Side-chain swaps in a nanobody against a fungal BolA-like protein

The starting design was a 126-residue nanobody (VHH), modelled against a BolA-like protein from Pezizomycotina with its CDR3 running alongside a target strand and its CDR2 resting on the end of a helix. All structures here, and every call on whether a swap strengthened, weakened or preserved binding, were computed rather than measured.

Target sequence: MEDAIREKITTHLAPRTLQIHNDSHLHAHHSAMRGVTSRETHFRVVISSDAFKGKMQPARHRLVYGLLKDEMAKEGGIHALQLRTMTLEEEDKRREKEEEAEERARTCKD

Starting nanobody: EVQLLESGGGEVQPGGSLRLSCAASGFTFSKHPMSWYRQAPGKQREWVSTINIDGFTLYAESVKGRFTISRDNAKNTLYLQMSSLRAEDTAVYYCAAMEYRYRKGSTTVITGRRYWGQGTLVTVKP

This is the structural model for those sequences.
């Protein structure tokens, strides 16, 4: 399932950044028992792409859901898909703010 | 080594047309998304259009309906057909290829590295 998400997003959206998290495992990984394997049904996906330029968040999400329609409809496929979408400009601005915050932290540590 | 060589730029009147070309080498052209960017004097480089490996095309709103991106995988060549040109289209136009780095772990991470051509100047003069 994860490989299908990767291939479709990369092929159709040409992302600069793509992160795919299988959150099914993280939610279930709170046990004293080792080796419990989660199913690939819950994903959080972070995408930065020029394809989102000029689109509001609902339109960006519809574009991605449309690409993954078969995977979401399939038995044993994606049950939950959380999306974070950014343009490359939005991603760059976020990184600039992080760098400024780090610099202020370095100059303010007393 | 990735090489991208743009051509076809020049001077044109408003309402005119130009076709840009980008000859690519040093990578498997058909397996990579290709893009055009442009940079006007005193401005940051901005995205114009992308053509994906399956042939799906994307355009910036400012050029939609006027520009057409295409690729010829047999010739390793990317094209941009520009029509109805305006003064604000004056810029250096850059060909770009996206190369992905894949890292698999508990979280799958893909990071795209862009390679740039040298650029070709398009001037739209009244």
């Amino acid at each position: 399932m994860e490989d299908a998400i990767r291939e479709k997003i990369t092929t159709h959206l040409a992302p600069r950044t793509l992160q795919i998290h299988n959150d099914s495992h993280l939610h279930a990984h709170h046990s004293a028992m080792r080796g419990v394997t989660s199913r690939e049904t819950h994903f959080r996906v972070v995408i930065s792409s020029d394809a989102f330029k000029g689109k509001m968040q609902p339109a960006r999400h519809r574009l991605v859901y449309g690409l993954l329609k078969d995977e979401m409809a399939k038995e044993g496929g994606i049950h939950a898909l959380q999306l974070r979408t950014m343009t490359l400009e939005e991603e760059d601005k976020r990184r600039e703010k992080e760098e400024e915050a780090e610099e202020r932290a370095r100059t303010c540590k007393d | 080594e990735v090489q991208l060589l743009e051509s076809g730029g020049g001077e044109v009147q408003p309402g005119g047309s130009l076709r840009l070309s980008c000859a690519a080498s040093g990578f498997t052209f058909s397996k990579h998304p290709m893009s055009w960017y442009r940079q006007a004097p005193g401005k940051q480089r901005e995205w114009v259009s992308t053509i994906n490996i399956d042939g799906f095309t994307l355009y910036a709103e400012s050029v939609k309906g006027r520009f057409t991106i295409s690729r010829d995988n047999a010739k390793n060549t990317l094209y941009l057909q520009m029509s109805s040109l305006r003064a604000e289209d004056t810029a250096v136009y850059y060909c770009a290829a996206m190369e992905y780095r894949y890292r698999k772990g508990s979280t799958t991470v893909i990071t795209g590295r862009r390679y740039w051509g040298q650029g070709t100047l398009v001037t739209v003069k009244p």

Numbering is sequential along each chain and follows no antibody scheme. In CDR3, Thr108, Ile110 and Gly112 made backbone hydrogen bonds with the target's Ile20, Leu18 and Arg16, much as neighbouring strands do in a sheet. The binder's Tyr100 covered the target loop at Ala14 and Pro15. In CDR2, Asn52, Ile53 and Asp54 gathered around the target helix at Thr11 and His12, while framework residues Tyr37 and Trp47 met the target's Asp50. Each variant was built on the baseline, meaning the best design up to that point, and compared with it.

By the model's reckoning, the Y102L variant was about as good a binder as the baseline. The CDR3 tyrosine had lain against the target's Arg6, whereas leucine only grazed it, and the binder's Lys104 ended up near that same positive charge. The ring therefore seemed dispensable, but with nothing gained, the starting design stayed.

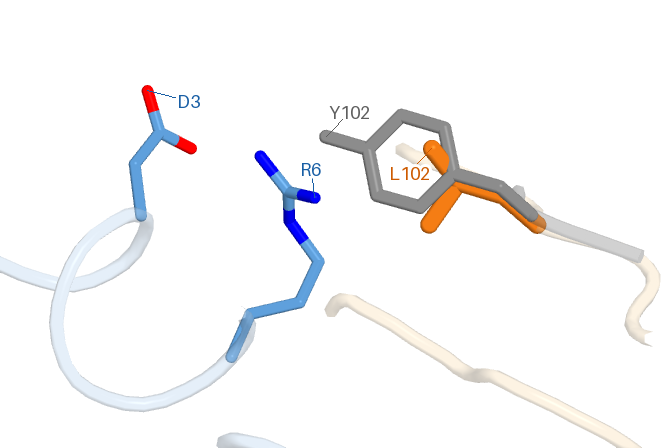
Y102L beside the target's Asp3 and Arg6, with the old side chain in gray, the new one in orange and target residues in blue. These views use one predicted model apiece and draw its polar contacts as dashes; the text goes by what most predictions agree on, which may be fewer bonds.

With Y100T, predicted binding deteriorated sharply. Tyr100 in CDR3 had rested on the target's Ala14 and Pro15 and hydrogen bonded to the Pro15 backbone, and the threonine variant could not be placed reliably on the target. Threonine also has a hydroxyl, but it was presumably too short to reach that backbone or cover the proline ring.

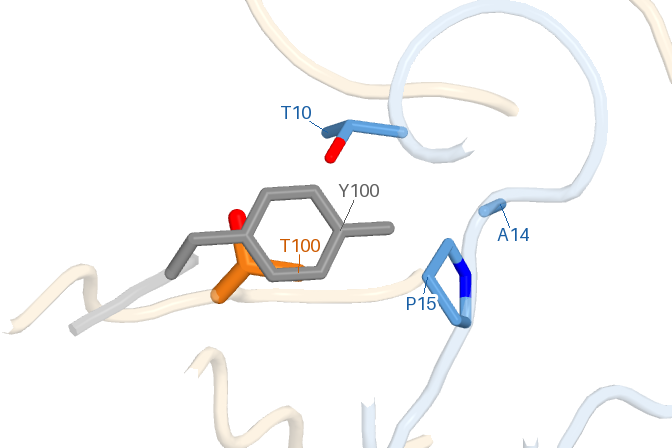
Y100T with the target's Thr10, Ala14 and Pro15.

With M98K in place, the nanobody was expected to bind far worse. Met98 in CDR3 had only brushed the target's Ala14 and Pro15, so lost contacts hardly explained why no convincing complex emerged. Possibly the lysine put a charge in a sheltered spot, or too near the target's Arg16.

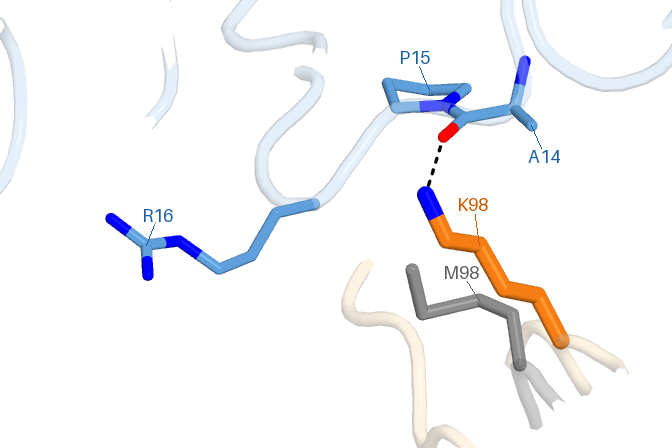
M98K near the target's Ala14, Pro15 and Arg16.

The modelled affinity of Y102V+I110E+G112D sank far below the baseline, and the variant had no dependable pose. Among these CDR3 residues, Tyr102 had touched the target's Arg6, Ile110 had sat against Arg6 and Leu18, and both Ile110 and Gly112 had paired with the target strand. Two carboxylates along that pairing might have been costly to pull out of water, though no single swap could be blamed.

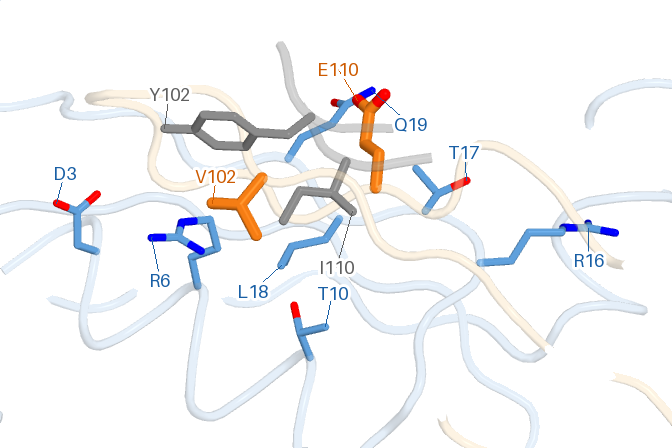
I110E and Y102V laid onto the earlier design's pose, with target residues including Arg6, Thr10 and Leu18.

Computationally, the nanobody carrying Y100V bound much less favorably than the baseline. The tyrosine's hold on the target's Ala14 and Pro15 gave way to no clear binding arrangement. Valine resembles threonine in shape, which suggested that a short, branched side chain suited this position poorly whether polar or greasy.

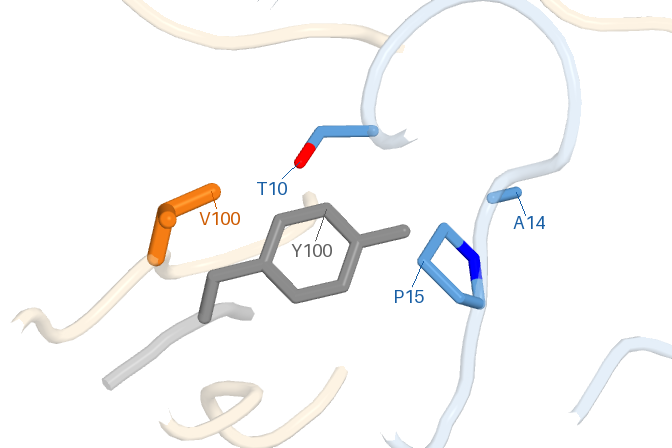
Y100V with the target's Thr10, Ala14 and Pro15.

Variant D54K+Y100V+T111S was predicted to lower affinity greatly. Asp54 in CDR2 had hydrogen bonded to the target's His12, Tyr100 had covered the loop, and Thr111 in CDR3 had only skimmed the target's Arg16. The model could not settle on a complex. Y100V had done as much alone, so this said little about the other two swaps.

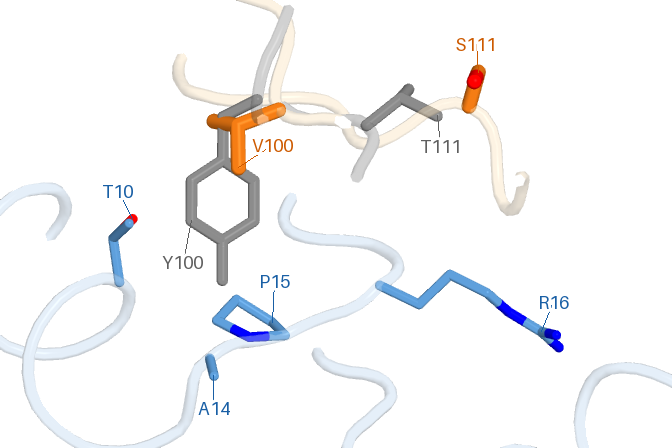
Y100V and T111S with the target's Thr10, Ala14, Pro15 and Arg16.

The model rated I110V a stronger binder than the baseline. Like isoleucine, valine at this CDR3 position nestled against the target's Arg6 and Leu18 and made the backbone hydrogen bond with Leu18, so the contacts did not explain the gain. Valine keeps the beta branching that favors a strand and, one carbon smaller, may have fitted more easily. I110V was carried forward as the new baseline.

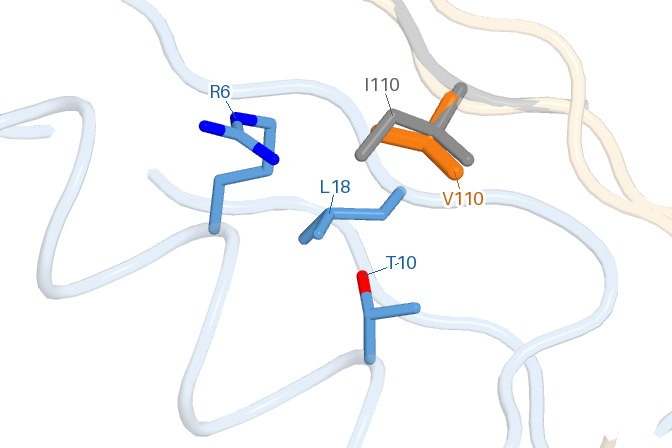
I110V with the target's Arg6, Thr10 and Leu18.

For F56L, computed binding deteriorated versus that baseline. Phe56 in CDR2 had leaned on the target's His12, which leucine scarcely reached. A flat aromatic ring probably offered the histidine a better surface than a branched aliphatic chain could.

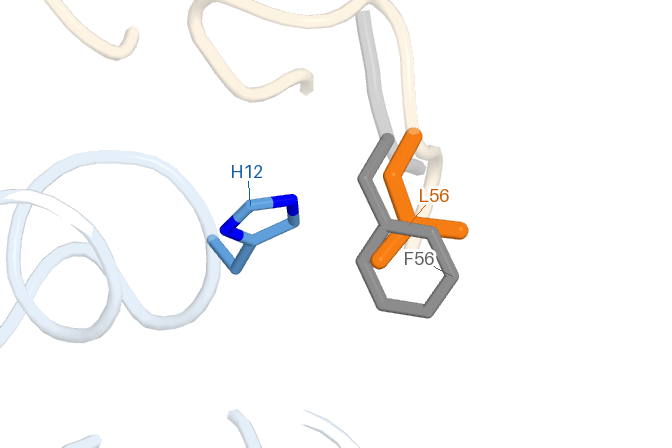
F56L next to the target's His12.

With N52S in place, the nanobody was expected to bind about the same. Asn52 in CDR2 had contacted the target's Thr11 and His12 and hydrogen bonded to the His12 backbone, and serine kept only the packing against His12. Elsewhere, the binder's Pro33 gained a contact with Thr11 as Asp54 lost one, and its Arg114 formed a salt bridge with the target's Asp50. These shifts may have cancelled out, and the swap was not kept.

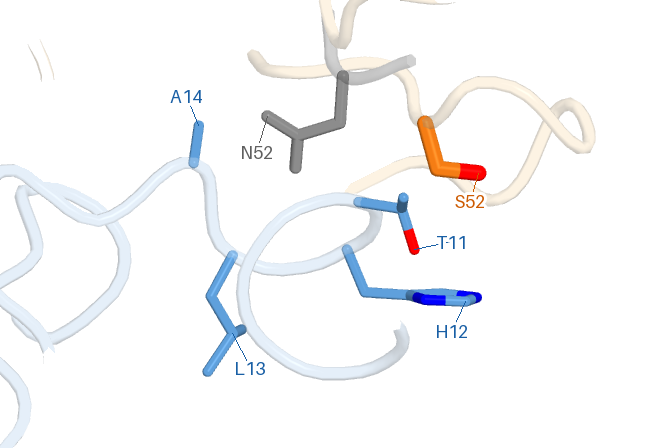
N52S with the target's Thr11, His12, Leu13 and Ala14.

The predicted affinity of N52F+D54Q+Y100W fell far below the baseline. Asn52 and Asp54 had held the target's Thr11 and His12, while Tyr100 in this baseline lay across the target's Thr10, Ala14 and Pro15, bonding to the backbone of the latter two. No trustworthy pose remained. All three replacements were larger, so crowding was plausible, but their effects could not be separated.

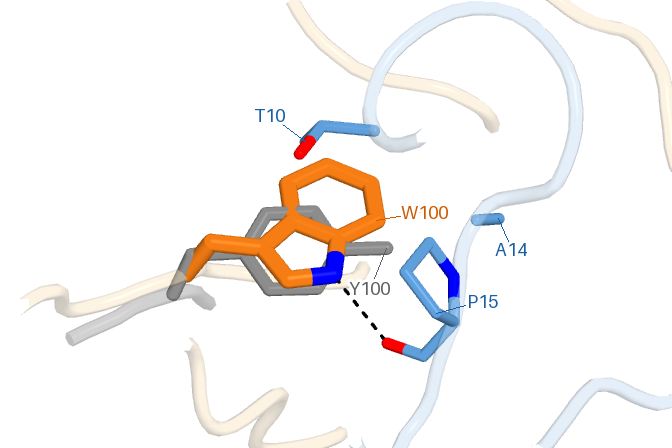
Y100W with the target's Thr10, Ala14 and Pro15.

In the calculations, the nanobody carrying V110Y bound far less favorably than the baseline. Valine had fitted against the target's Arg6 and Leu18, and with tyrosine the placement of the whole binder became uncertain. Strand pairing holds this position close to the target, likely leaving too little room for a ring.

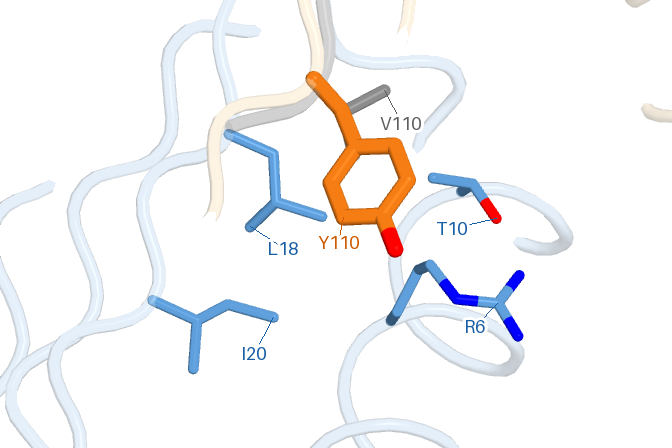
V110Y among the target's Arg6, Thr10, Leu18 and Ile20.

Variant T50N came out of the model as affinity-lowering. Thr50 in CDR2 had made only glancing contact with the target's Ala14, and asparagine added equally faint contacts with Leu13 and Ala51. Meanwhile the binder's Pro33 came off Ala14, Asn52 lost its bond to the target's His12 backbone, and Asp54 stopped packing against the target's Thr11. The cost seemed to come from unsettled neighbours.

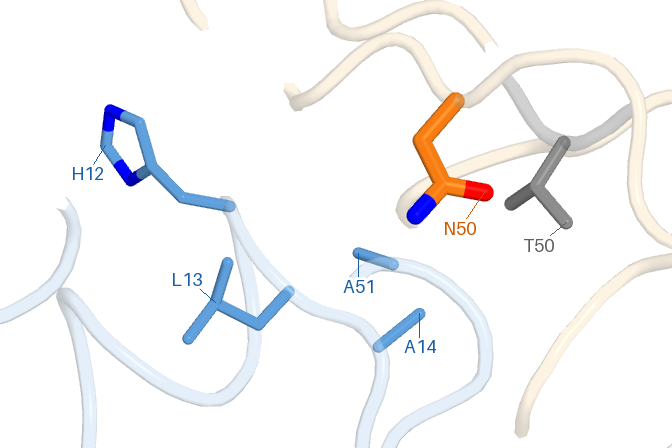
T50N with the target's His12, Leu13, Ala14 and Ala51.

By the model's estimate, Y100M was a weaker binder than the baseline. Methionine still covered the target's Thr10, Ala14 and Pro15, but the hydrogen bonds to the Ala14 and Pro15 backbone disappeared. A long hydrophobic chain apparently did only part of the tyrosine's job.

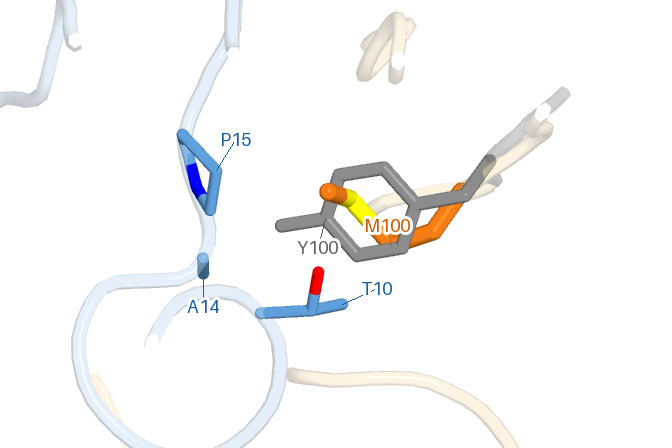
Y100M with the target's Thr10, Ala14 and Pro15.

With Y100Q, predicted binding declined versus the baseline. Glutamine kept a hydrogen bond to the target's Pro15 backbone but gave up the packing, and contacts shifted along the binder's Thr108 to Val110. Set beside methionine, this suggested that the site needed both surface coverage and a hydrogen bond, which tyrosine supplied in one side chain.

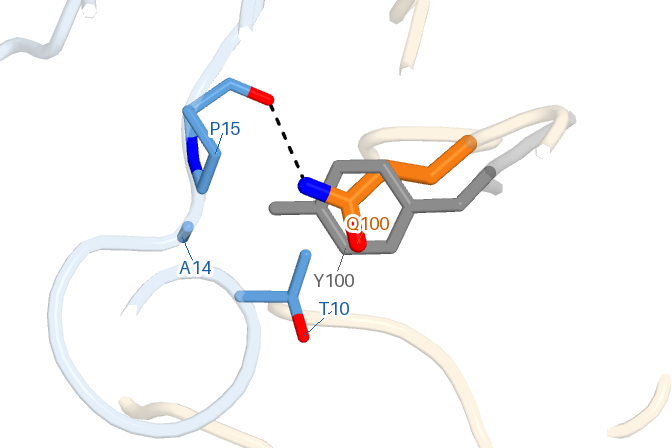
Y100Q with the target's Thr10, Ala14 and Pro15.

With V110M in place, the nanobody was expected to bind worse. Methionine retained the packing and backbone bond with the target's Leu18 but traded Arg6 for Thr10. The binder's Asn52 also lost its hold on the target's His12, and its Arg114 came near the like-charged target Arg16. The longer, unbranched chain may have nudged the whole binder out of position.

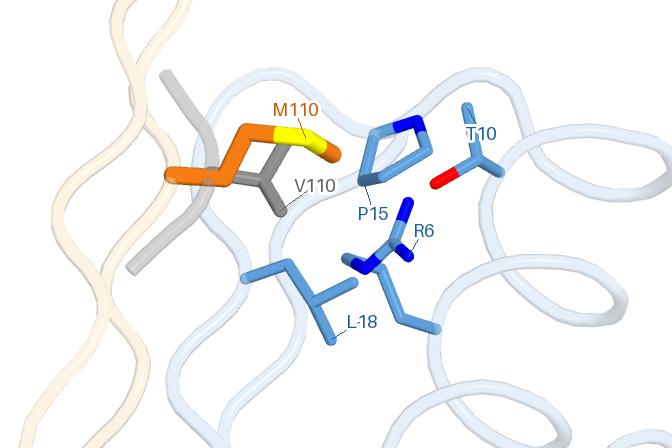
V110M among the target's Arg6, Thr10, Pro15 and Leu18.

The N52Q variant's computed affinity dropped far below the baseline. Asparagine had tucked against the target's Thr11 and His12, yet the same amide on a chain one methylene longer yielded no credible complex. Since serine had been tolerated, limited space was the likeliest reason.

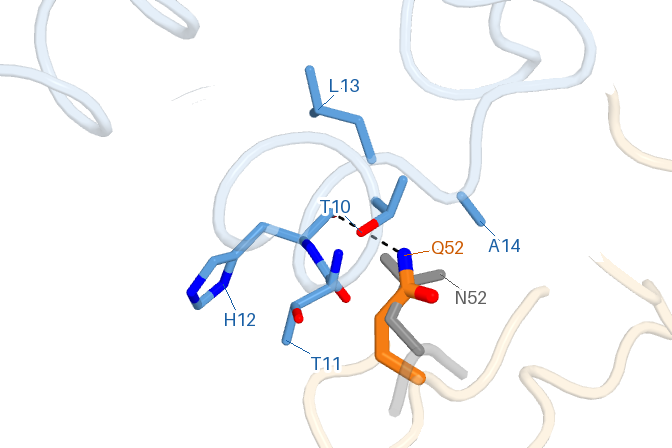
N52Q with the target's Thr10 through Ala14.

Computationally, the nanobody carrying T108Y bound less favorably than the baseline. Thr108 in CDR3 had hydrogen bonded to the target's Glu2. Tyrosine lost that bond but kept the backbone pairing with Ile20, lay against Glu2, Arg6 and Ile20, and hydrogen bonded to Asp3 and Arg6. The richer contacts did not account for the decline, although threonine's preference for strands may have mattered.

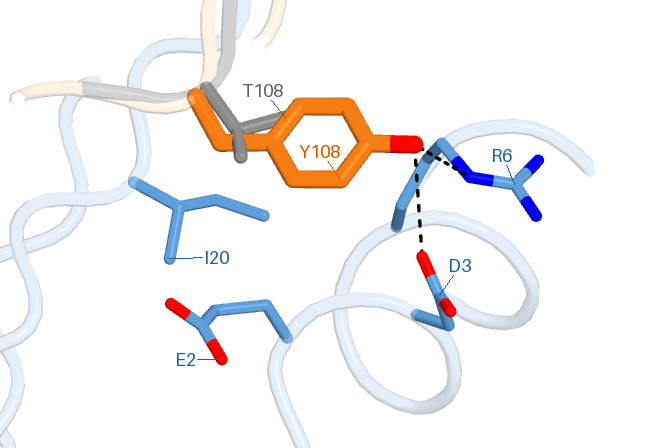
T108Y with the target's Glu2, Asp3, Arg6 and Ile20.

Variant N52S+L58F+V109T was predicted to enhance affinity greatly. In CDR2, Ser52 stayed against the target's His12 and bonded to the backbone of Thr11 instead of His12, while Phe58 reached the target's Leu13 as well as the Ala51 that leucine had touched. In CDR3, Thr109 only grazed the target's Leu18 and Gln19, where valine had rested on Gln19. The binder's Asp54 gained a backbone bond with Thr11, and its Ile53 and Trp47 picked up the target's Thr10 and Lys53 respectively, although Tyr100 let go of Ala14.

N52S alone had been neutral, so the gain presumably required one or both of the other swaps. A larger hydrophobic ring filling the space by Leu13 was an attractive explanation, but no variant isolated it. All three swaps joined I110V in the baseline.

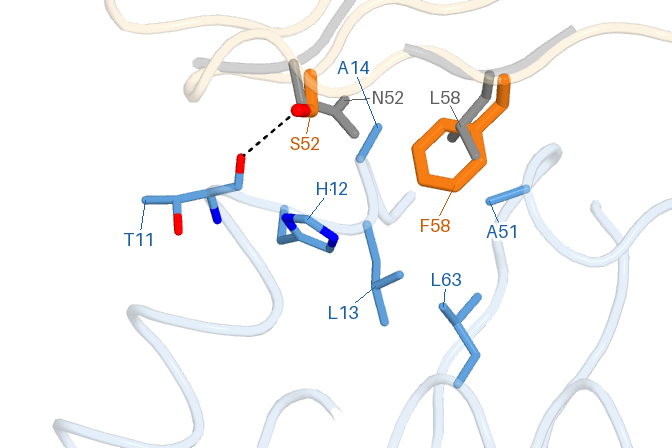
N52S and L58F with target residues including Thr11, His12, Leu13 and Ala51.

The model judged D54T about as good a binder as the baseline. Threonine preserved the packing against the target's Thr11 and His12 and the backbone pairing with Thr11, and exchanged aspartate's hydrogen bond to His12 for one to the Thr11 backbone. The binder's Ser52 gained a bond to the His12 backbone, while Ile53 slipped off the target's Thr10. A negative charge seemed unnecessary here, but the baseline kept Asp54.

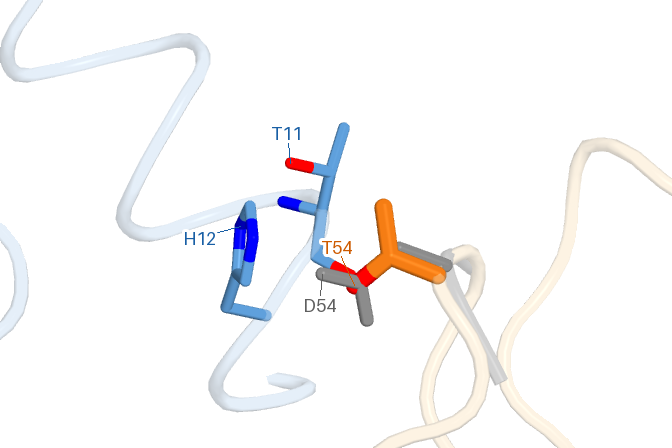
D54T beside the target's Thr11 and His12.

The best design overall was N52S+L58F+V109T+I110V, which was predicted to bind far better than the start and had a confidently modelled interface.

Final nanobody: EVQLLESGGGEVQPGGSLRLSCAASGFTFSKHPMSWYRQAPGKQREWVSTISIDGFTFYAESVKGRFTISRDNAKNTLYLQMSSLRAEDTAVYYCAAMEYRYRKGSTTTVTGRRYWGQGTLVTVKP

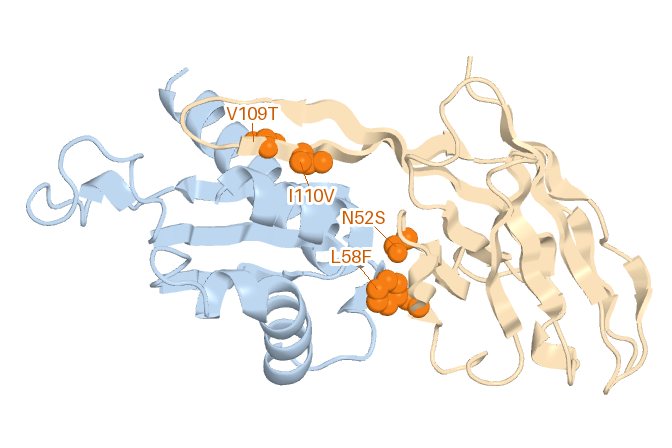
The whole final complex, with the target in pale blue, the binder in pale orange and the side chains that differ from the start as orange spheres.

For this target, the predictions favored a CDR3 paired with the Arg16 to Ile20 stretch of strand through binder positions 108, 110 and 112. Compact, beta-branched side chains did best there, with threonine ahead of tyrosine at 108 and valine ahead of isoleucine, methionine and tyrosine at 110. At binder position 100 they favored tyrosine, which could both cover the target's Pro15 loop and hydrogen bond to its backbone.

Around the target's Thr11 to Leu13, they favored a CDR2 with small polar residues at 52 and 54, phenylalanine at 56 and, as part of a combination, phenylalanine at 58. Framework Tyr37 and Trp47 remained against the target's Asp50 but were never varied, and binder position 102 tolerated leucine. The predictions argued against short branched residues at 100, extra bulk at 52, 108 or 110, lysine at 98 and asparagine at 50, even though the original residues at those last two positions had hardly touched the target when they were swapped.